# Changing an antibody Fv against a *Budvicia aquatica* DUF4325 domain-containing protein

Target sequence: MINILLKNFSNTPFGRWSSDGPDNGERFRKEILLPAFKNSDEDILLDLRGISIGIGSSFLEESIGGLIRKEYIAKDEVKKRLVVEADLSFYKNLVDNLINKATPQN

Starting heavy and light chains, each numbered sequentially: VH: EVQLVQSGPEVKKPGASIKVSCRASGYTFTNYIITWVRQAPGQGLEWMGWILVKNGNTNSAQKFQGRVTMTTDTSTSTAYMEVRSLRSDDTAVYYCARQPQFFTTSNNEIYWGQGTLVTVSS VL: DIVMTQSPLSLPVTLGQPASISCRSSRGHDNPKLDRLLNWFQQRPGQSPRRLIHNLDKRDSGVPDRFSGSGSRTDFTLKISRVEAEDVGVYYCMQEVHYPPTFGQGTKVEIK

The two are predicted to dock like this:
């Protein structure tokens, strides 16, 4: 299992793209999440704990939903391999909803 | 060859501070996490925290928050761990360890410093 | 913090015989994939710690195949199939499921 702690990426993850700031969801997806999915078949723990200011739905949708929408990782693969830990069950439910709603873009 | 060389043993009085250094060589310093673990004499291991060298982000156990500061100097490839307001129960061997942010088939090793004995006595 | 309880705390062993160390977590979890966030460390006399096993059952580089890890939920085991003189030391389990990571209190392996 690959362990990814979001706090290692940023104490203040925010927004979708570089126009929103440096610690955005697209950068997290491309630099951290996508390589973890492609370089191994292992399950991936995404640990959201320790972000005191909270985590925006836009960040999570761009980073995780973007795996399906923009990187074309199969939805069933993301559901099977991604394990989310968080201080609040709200974030686990939010991620589940984001994955269920994501569809590949053309 | 990956090496972590720590500063020598120190004796401190209660209320003082200590800054332990961990000099890294043999790898690209900014690509890794430095973890700090301590061990009181005759006792087990205790995880203290880590620093991601690339961006300076830290994470530490709750019991050390407010007393422990972890930093790096990339120009000298050196990590530092400072404990303030020392107490006698901070007497321990302090270890630094290098580990990847996440493990892969080709990048899965942990390397340890030799340890630094810090003795806190009145 | 999660308490990791090791048993036994002292383990005298005859050379060439098997050894088994148990580690129990004070807190379970609902996702069985998290069982993999358990590690085993060895500390030989006068040396720095060394990780032996990561991700439940995966040996670190250079670790002999006589070492194996297993377990699930709250109960984990390190086995040494045939103890050698170089295996003397203290063994620690460590969990990474709950923050902060925590070690067991250690099991001292000695040749009797």
């Amino acid at each position: 299992m690959i362990n990814i702690l979001l706090k290692n990426f940023s104490n203040t993850p925010f927004g979708r793209w570089s126009s929103d700031g440096p610690d955005n969801g697209e950068r997290f997806r491309k630099e951290i999440l996508l390589p973890a999915f492609k370089n191994s078949d292992e399950d991936i723990l995404l640990d959201l704990r320790g972000i005191s200011i909270g985590i925006g739905s836009s960040f999570l949708e761009e980073s995780i939903g973007g795996l399906i929408r923009k990187e074309y990782i199969a939805k069933d693969e993301v559901k099977k391999r991604l394990v989310v830990e968080a201080d609040l069950s709200f974030y686990k439910n939010l991620v589940d909803n984001l994955i269920n709603k994501a569809t590949p873009q053309n | 060859e990956v090496q972590l060389v720590q500063s020598g043993p120190e004796v401190k009085k209660p209320g003082a501070s200590i800054k332990v250094s961990c000099r890294a060589s043999g790898y690209t310093f900014t690509n890794y996490i430095i973890t700090w673990v301590r061990q009181a004499p005759g006792q087990g291991l205790e995880w203290m925290g880590w620093i991601l060298v690339k961006n300076g982000n830290t994470n530490s156990a709750q019991k050390f928050q407010g007393r422990v500061t972890m930093t790096t100097d990339t120009s000298t490839s050196t990590a530092y761990m400072e404990v303030r307001s020392l107490r006698s129960d901070d007497t321990a061997v302090y270890y630094c360890a290098r580990q990847p942010q996440f493990f892969t088939t080709s990048n899965n090793e942990i390397y340890w410093g030799q340890g630094t004995l810090v003795t806190v006595s009145s | 913090d999660i308490v990791m309880t090791q048993s036994p705390l002292s383990l005298p062993v005859t050379l060439g015989q098997p050894a088994s160390i148990s580690c129990r977590s004070s807190r379970g979890h609902d996702n069985p994939k998290l069982d993999r966030l358990l590690n085993w460390f060895q500390q030989r006399p006068g040396q720095s710690p060394r990780r032996l096993i990561h991700n439940l059952d995966k040996r670190d580089s250079g670790v002999p195949d006589r070492f194996s890890g297993s377990g699930s939920r709250t109960d984990f085991t390190l086995k040494i199939s045939r103890v050698e003189a170089e295996d003397v030391g203290v063994y620690y389990c460590m969990q990474e499921v709950h923050y902060p990571p925590t070690f067991g209190q250690g099991t001292k392996v000695e040749i009797k």

All structures and binding effects described here were predicted by computation, and none is an experimental finding.

## Light L34I/V97Q

Light L34 lay against target E85, and the backbone of light V97 hydrogen-bonded to target R49. The mutant underperformed the starting design in silico. It could not be placed reliably on the target, so neither change could be singled out.

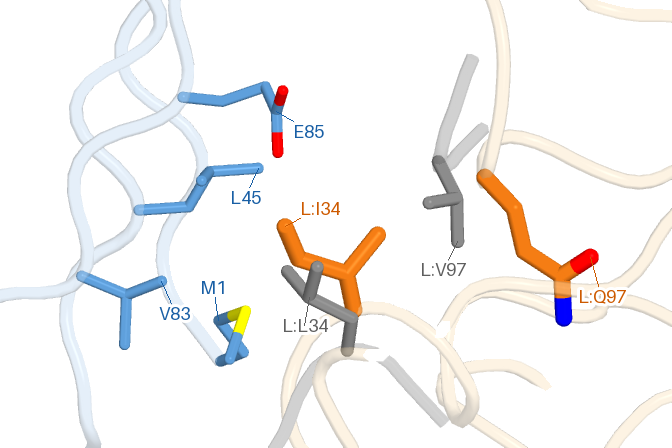
Light L34I/V97Q near target M1, L45, V83 and E85, with old side chains gray, new ones orange and target residues blue. Here and below, any dashes link polar atoms that lie close in one sampled model; the description keeps to bonds found in a majority of the models.

## Heavy N59D/light L34N

Heavy N59 rested against target K7, and light L34 against target E85. This pair also underperformed in silico, with no dependable binding geometry. Replacing leucine with polar asparagine may have cost more than an acid near lysine could repay.

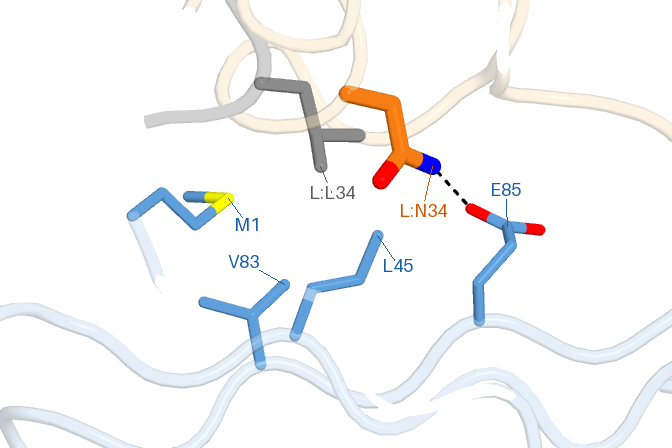
Light L34N near target M1, L45, V83 and E85.

## Heavy F102I/light E96D

Heavy F102 contacted target I2, while light E96 grazed target N3. In silico, the starting design outperformed the mutant, whose placement was uncertain. Both side chains had shrunk, and losing the aromatic ring was one plausible cost.

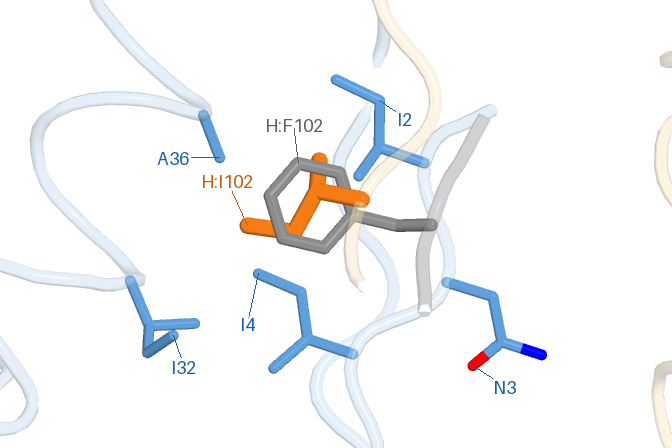
Heavy F102I near target I2, I4, I32 and A36.

## Heavy T105P/light V97L

Heavy T105 had no persistent target contact, and light V97 bonded to target R49 through its backbone. The mutant outperformed the starting design by a wide margin in silico and became the incumbent. Heavy P105 brushed target S40 and E42, and light L97 kept the backbone bond. These contacts hardly explained the gain, though either change might have steadied its loop.

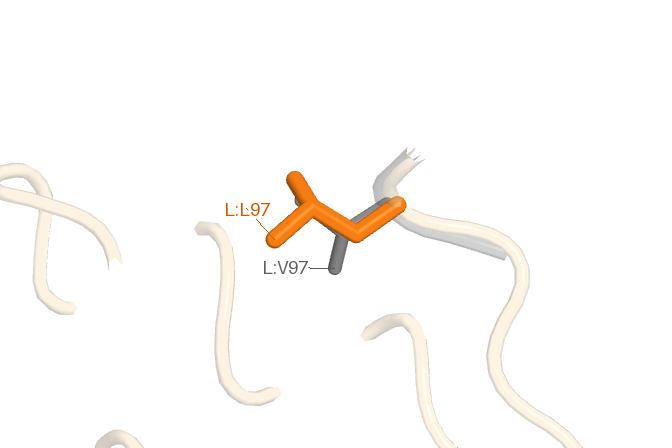
Light V97L, with no target residue close enough to be drawn.

## Light N31E/L34I

In the incumbent, light N31 skimmed target V83, and light L34 lightly met target L45, V83 and E85. The mutant underperformed heavily in silico and had no trustworthy placement. An acid near target E85 may have been repelled, or isoleucine may have fitted poorly.

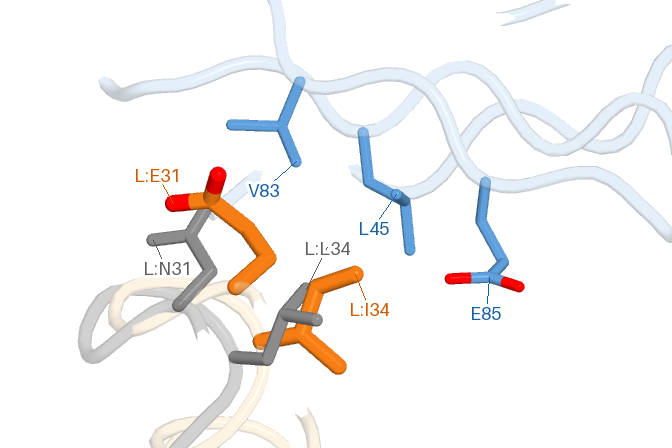
Light N31E/L34I near target L45, V83 and E85.

## Heavy L52V

Heavy L52, in CDR-H2, sat against target N8. With valine there, the mutant greatly outperformed the incumbent in silico and replaced it. Heavy V52 kept the same contact. A shorter nonpolar side chain probably let target N8 settle more comfortably against the loop.

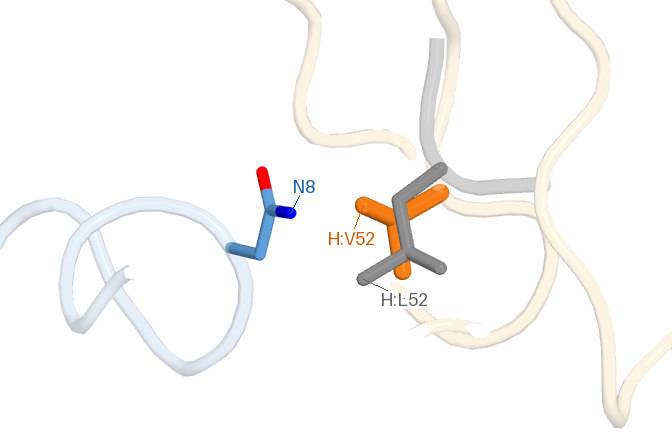
Heavy L52V beside target N8.

## Heavy N57A/P105A

Heavy N57 hydrogen-bonded to the backbone of target K7, and heavy P105 leaned on target S40. The double alanine mutant markedly underperformed in silico. Heavy A57 only grazed target K7 and N11, and heavy A105 grazed target E42. Heavy W50 gained contact with target L5, and heavy Q101 bonded to the target N8 backbone, but these apparently could not offset the lost bond and packing.

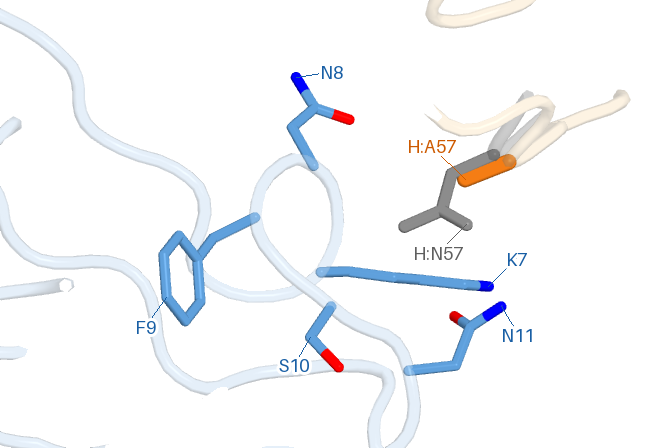
Heavy N57A beside target K7, N8 and N11.

## Heavy F102E/light K33R

Heavy F102 nestled against target I2, I4 and I32. Light K33 contacted target D43 and V83, forming a salt bridge with the former and a hydrogen bond to the target K80 backbone. In silico the mutant underperformed severely, and its position was unresolved. A carboxylate among isoleucines was the likelier cost, although arginine might also have disturbed the lysine's bonds.

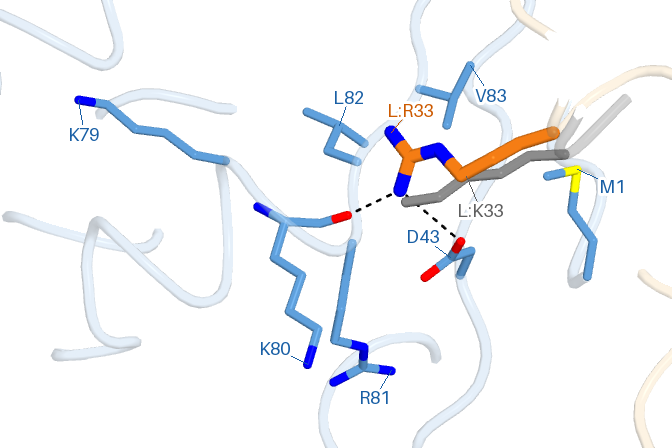
Light K33R near target D43, K80 and V83.

## Heavy N57P/F102L

Heavy N57 bonded to the target K7 backbone, and heavy F102 covered target I2, I4 and I32. The incumbent far outperformed this mutant in silico. Heavy L102 met target I2, I4, P35 and A36 but left I32. Heavy P57 lay against target N8 without the old bond, while heavy N55 lost its bond to the target N8 backbone and heavy N59 its bond to target K7. Proline may have distorted CDR-H2.

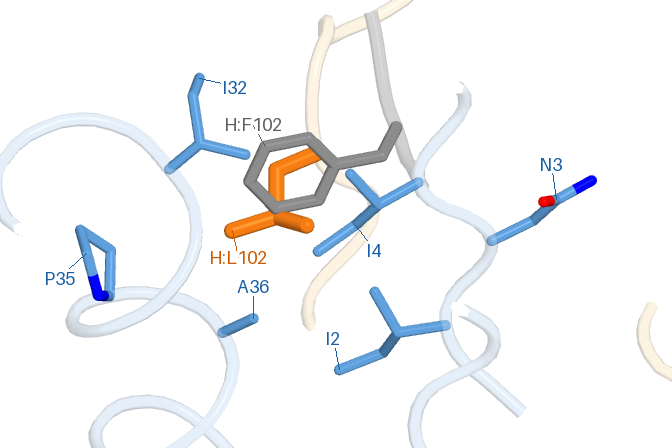
Heavy F102L near target I2, I4, I32, P35 and A36.

## Light L37E/H98Q

Light L37 lay against target M1 and N3, and light H98 brushed target R49. Here too the mutant underperformed greatly in silico, without a credible placement. Burying a charge against methionine could have been costly, but that change was not isolated.

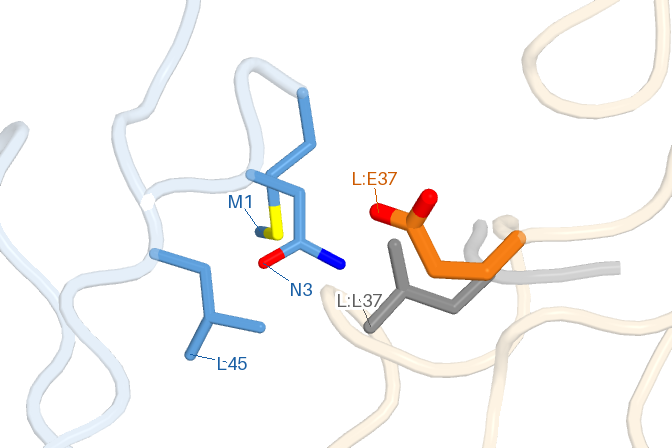
Light L37E near target M1, N3 and L45.

## Light L34F

Light L34 fitted against target M1, L45 and E85. Phenylalanine alone made the mutant underperform substantially in silico. The ring met target L45, V83 and E85, light K33 picked up target M1, and light L97 lost its backbone bond to target R49. The extra bulk probably shifted the light chain, so hydrophobicity alone seemed insufficient here.

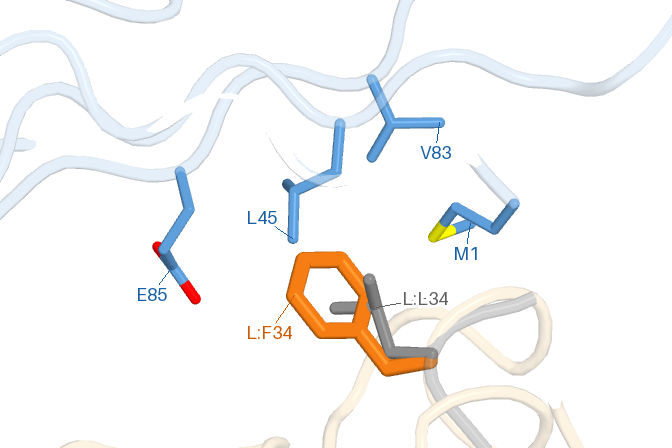
Light L34F among target M1, L45, V83 and E85.

## Heavy N57T/light L97N

Heavy N57 hydrogen-bonded to the target K7 backbone, and the light L97 backbone to target R49. The result in silico was a mutant that underperformed by far. Both bonds vanished: heavy T57 merely rested against target K7, and light N97 scarcely reached target R49. Heavy W50 gained contact with target L5. Threonine, though polar, may have been too short to replace asparagine.

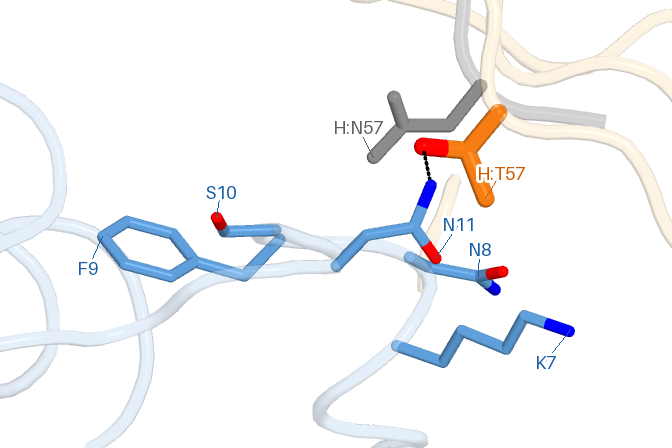
Heavy N57T beside target K7, N8 and N11.

## Heavy T58I/P105K

Heavy T58 skimmed target K7, and heavy P105 contacted target S40. The mutant roughly matched the incumbent in silico and was not kept. Heavy I58 remained at the fringe of target K7, and heavy K105 found no lasting partner. Unless the changes offset each other, proline's contact was dispensable.

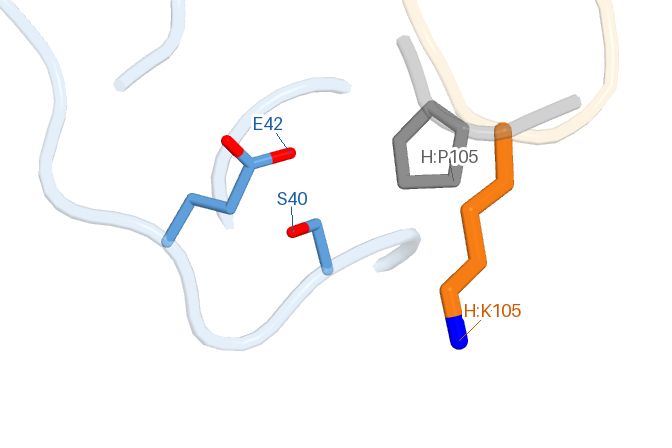
Heavy P105K near target S40 and E42.

## Heavy Q101P/light H29N

Heavy Q101 lay against target N8, whereas light H29 had no regular partner. In silico this mutant underperformed by a large margin. Heavy P101 made a backbone hydrogen bond to target N8, and light N29 stayed unengaged. Losing glutamine's packing or constraining CDR-H3 may have outweighed the new bond.

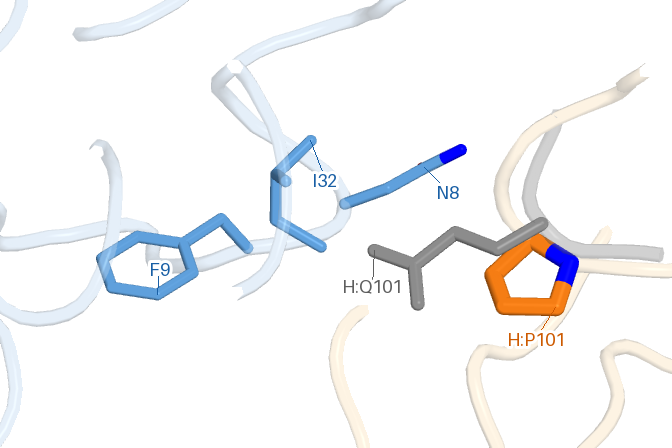
Heavy Q101P near target N8, F9 and I32.

## Heavy P105R/light N55L

Heavy P105 touched target S40, while light N55 both contacted target M1 and hydrogen-bonded to its backbone. The incumbent strongly outperformed the mutant in silico. Heavy R105 formed a salt bridge with target E42, and light L34 gained contact with target V83. Light L55 still touched target M1, but its side chain could not hydrogen-bond. Since heavy position 105 had tolerated lysine, that lost bond was the likelier cause.

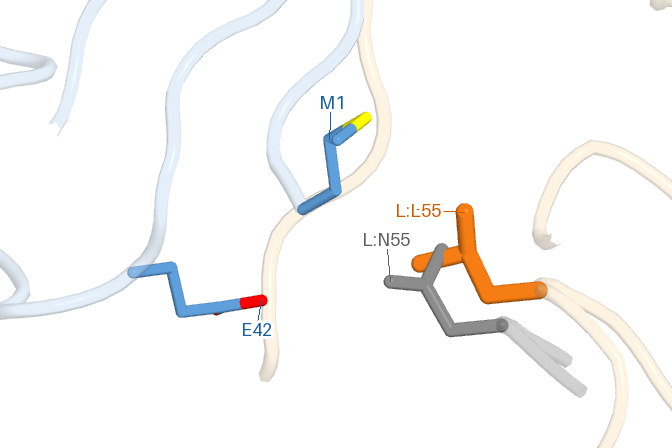
Light N55L near target M1 and E42.

## Heavy F102Y/light Y99L

Heavy F102 sat against target I2, I4 and I32, and light Y99 made no sustained contact. The mutant outperformed the incumbent in silico and took its place. Heavy Y102 kept the ring's packing and added a hydrogen bond to the target I32 backbone, presumably through its hydroxyl. Light L99 gained a nonpolar contact with target L5. Either addition, or both, could have helped.

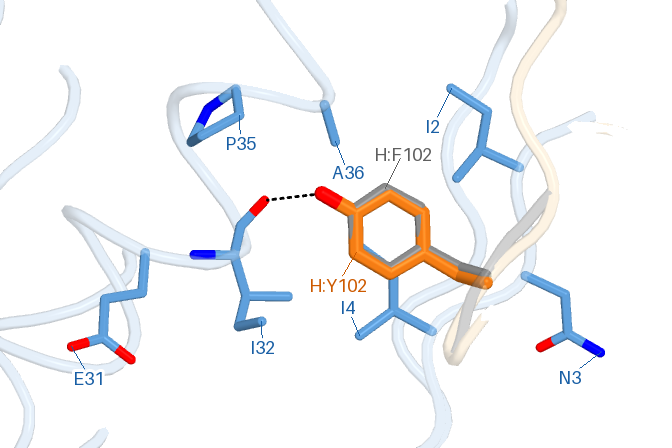
Heavy F102Y near target I2, I4 and I32.

## Light N31I/L34V

Light N31 grazed target V83, and light L34 contacted target M1, L45 and E85. This combination underperformed sharply in silico. Light I31 met target V83 and E85, but light V34 retained only target L45. The heavy T58 backbone gained a bond to target K7, while heavy W50 lost its packing against target N8 and light L97 its bond to target R49. Valine may have underfilled the site and let the interface shift.

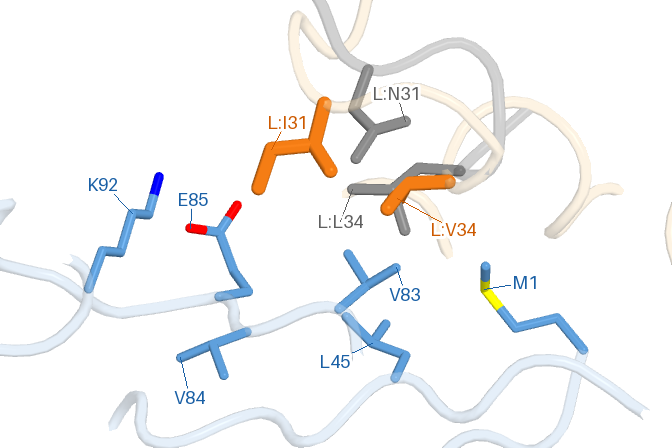
Light N31I/L34V near target M1, L45, V83 and E85.

## Heavy V52N

Heavy V52 rested against target N8. The asparagine mutant underperformed in silico. Heavy N52 kept that contact and hydrogen-bonded to both target N8 and its backbone, but heavy W50 lost its packing there. As with leucine, a side chain longer than valine may have crowded the site.

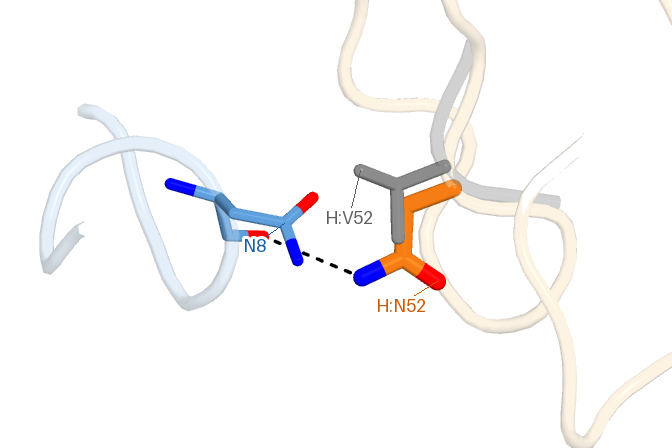
Heavy V52N beside target N8.

## The resulting design

The best design carried heavy L52V/F102Y/T105P and light V97L/Y99L. It far outperformed the starting design in silico, and its interface was predicted with confidence.

Final sequences: VH: EVQLVQSGPEVKKPGASIKVSCRASGYTFTNYIITWVRQAPGQGLEWMGWIVVKNGNTNSAQKFQGRVTMTTDTSTSTAYMEVRSLRSDDTAVYYCARQPQYFTPSNNEIYWGQGTLVTVSS VL: DIVMTQSPLSLPVTLGQPASISCRSSRGHDNPKLDRLLNWFQQRPGQSPRRLIHNLDKRDSGVPDRFSGSGSRTDFTLKISRVEAEDVGVYYCMQELHLPPTFGQGTKVEIK

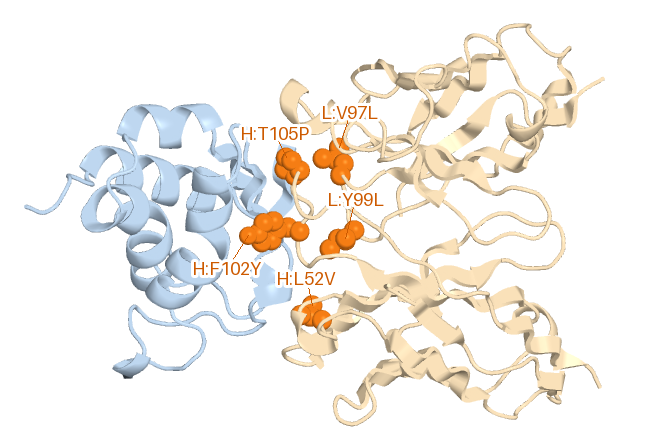
The final complex, with the target pale blue, the binder pale orange and side chains that differ from the start as orange spheres.

## What the target wanted from a binder

The predictions favored close recognition of target K7, N8 and F9. Heavy N55 and N57 bonded to this stretch of backbone, while heavy W50, V52 and Q101 surrounded target N8. Small, nonpolar valine suited heavy position 52 best, and every mutant that replaced heavy N57 underperformed, though each carried another change.

On the hydrophobic patch of target I2, I4 and I32, the predictions favored an aromatic ring at heavy 102, with tyrosine adding a backbone bond. Leucine appeared to suit light 34 and 37 beside target M1, and light 99 beside target L5. The modelled polar anchors were light K33 to target D43 and K80, light N55 to the target M1 backbone, and light L97 and H98 to target R49. Light H29 and K58 also engaged target E85 and E42, respectively.

The predictions argued against placing acids on nonpolar surfaces, resizing light L34, and putting proline at heavy 57 or 101, although among these only light L34F was tested alone. A new hydrogen bond or salt bridge did not ensure better predicted binding when established contacts were lost with it.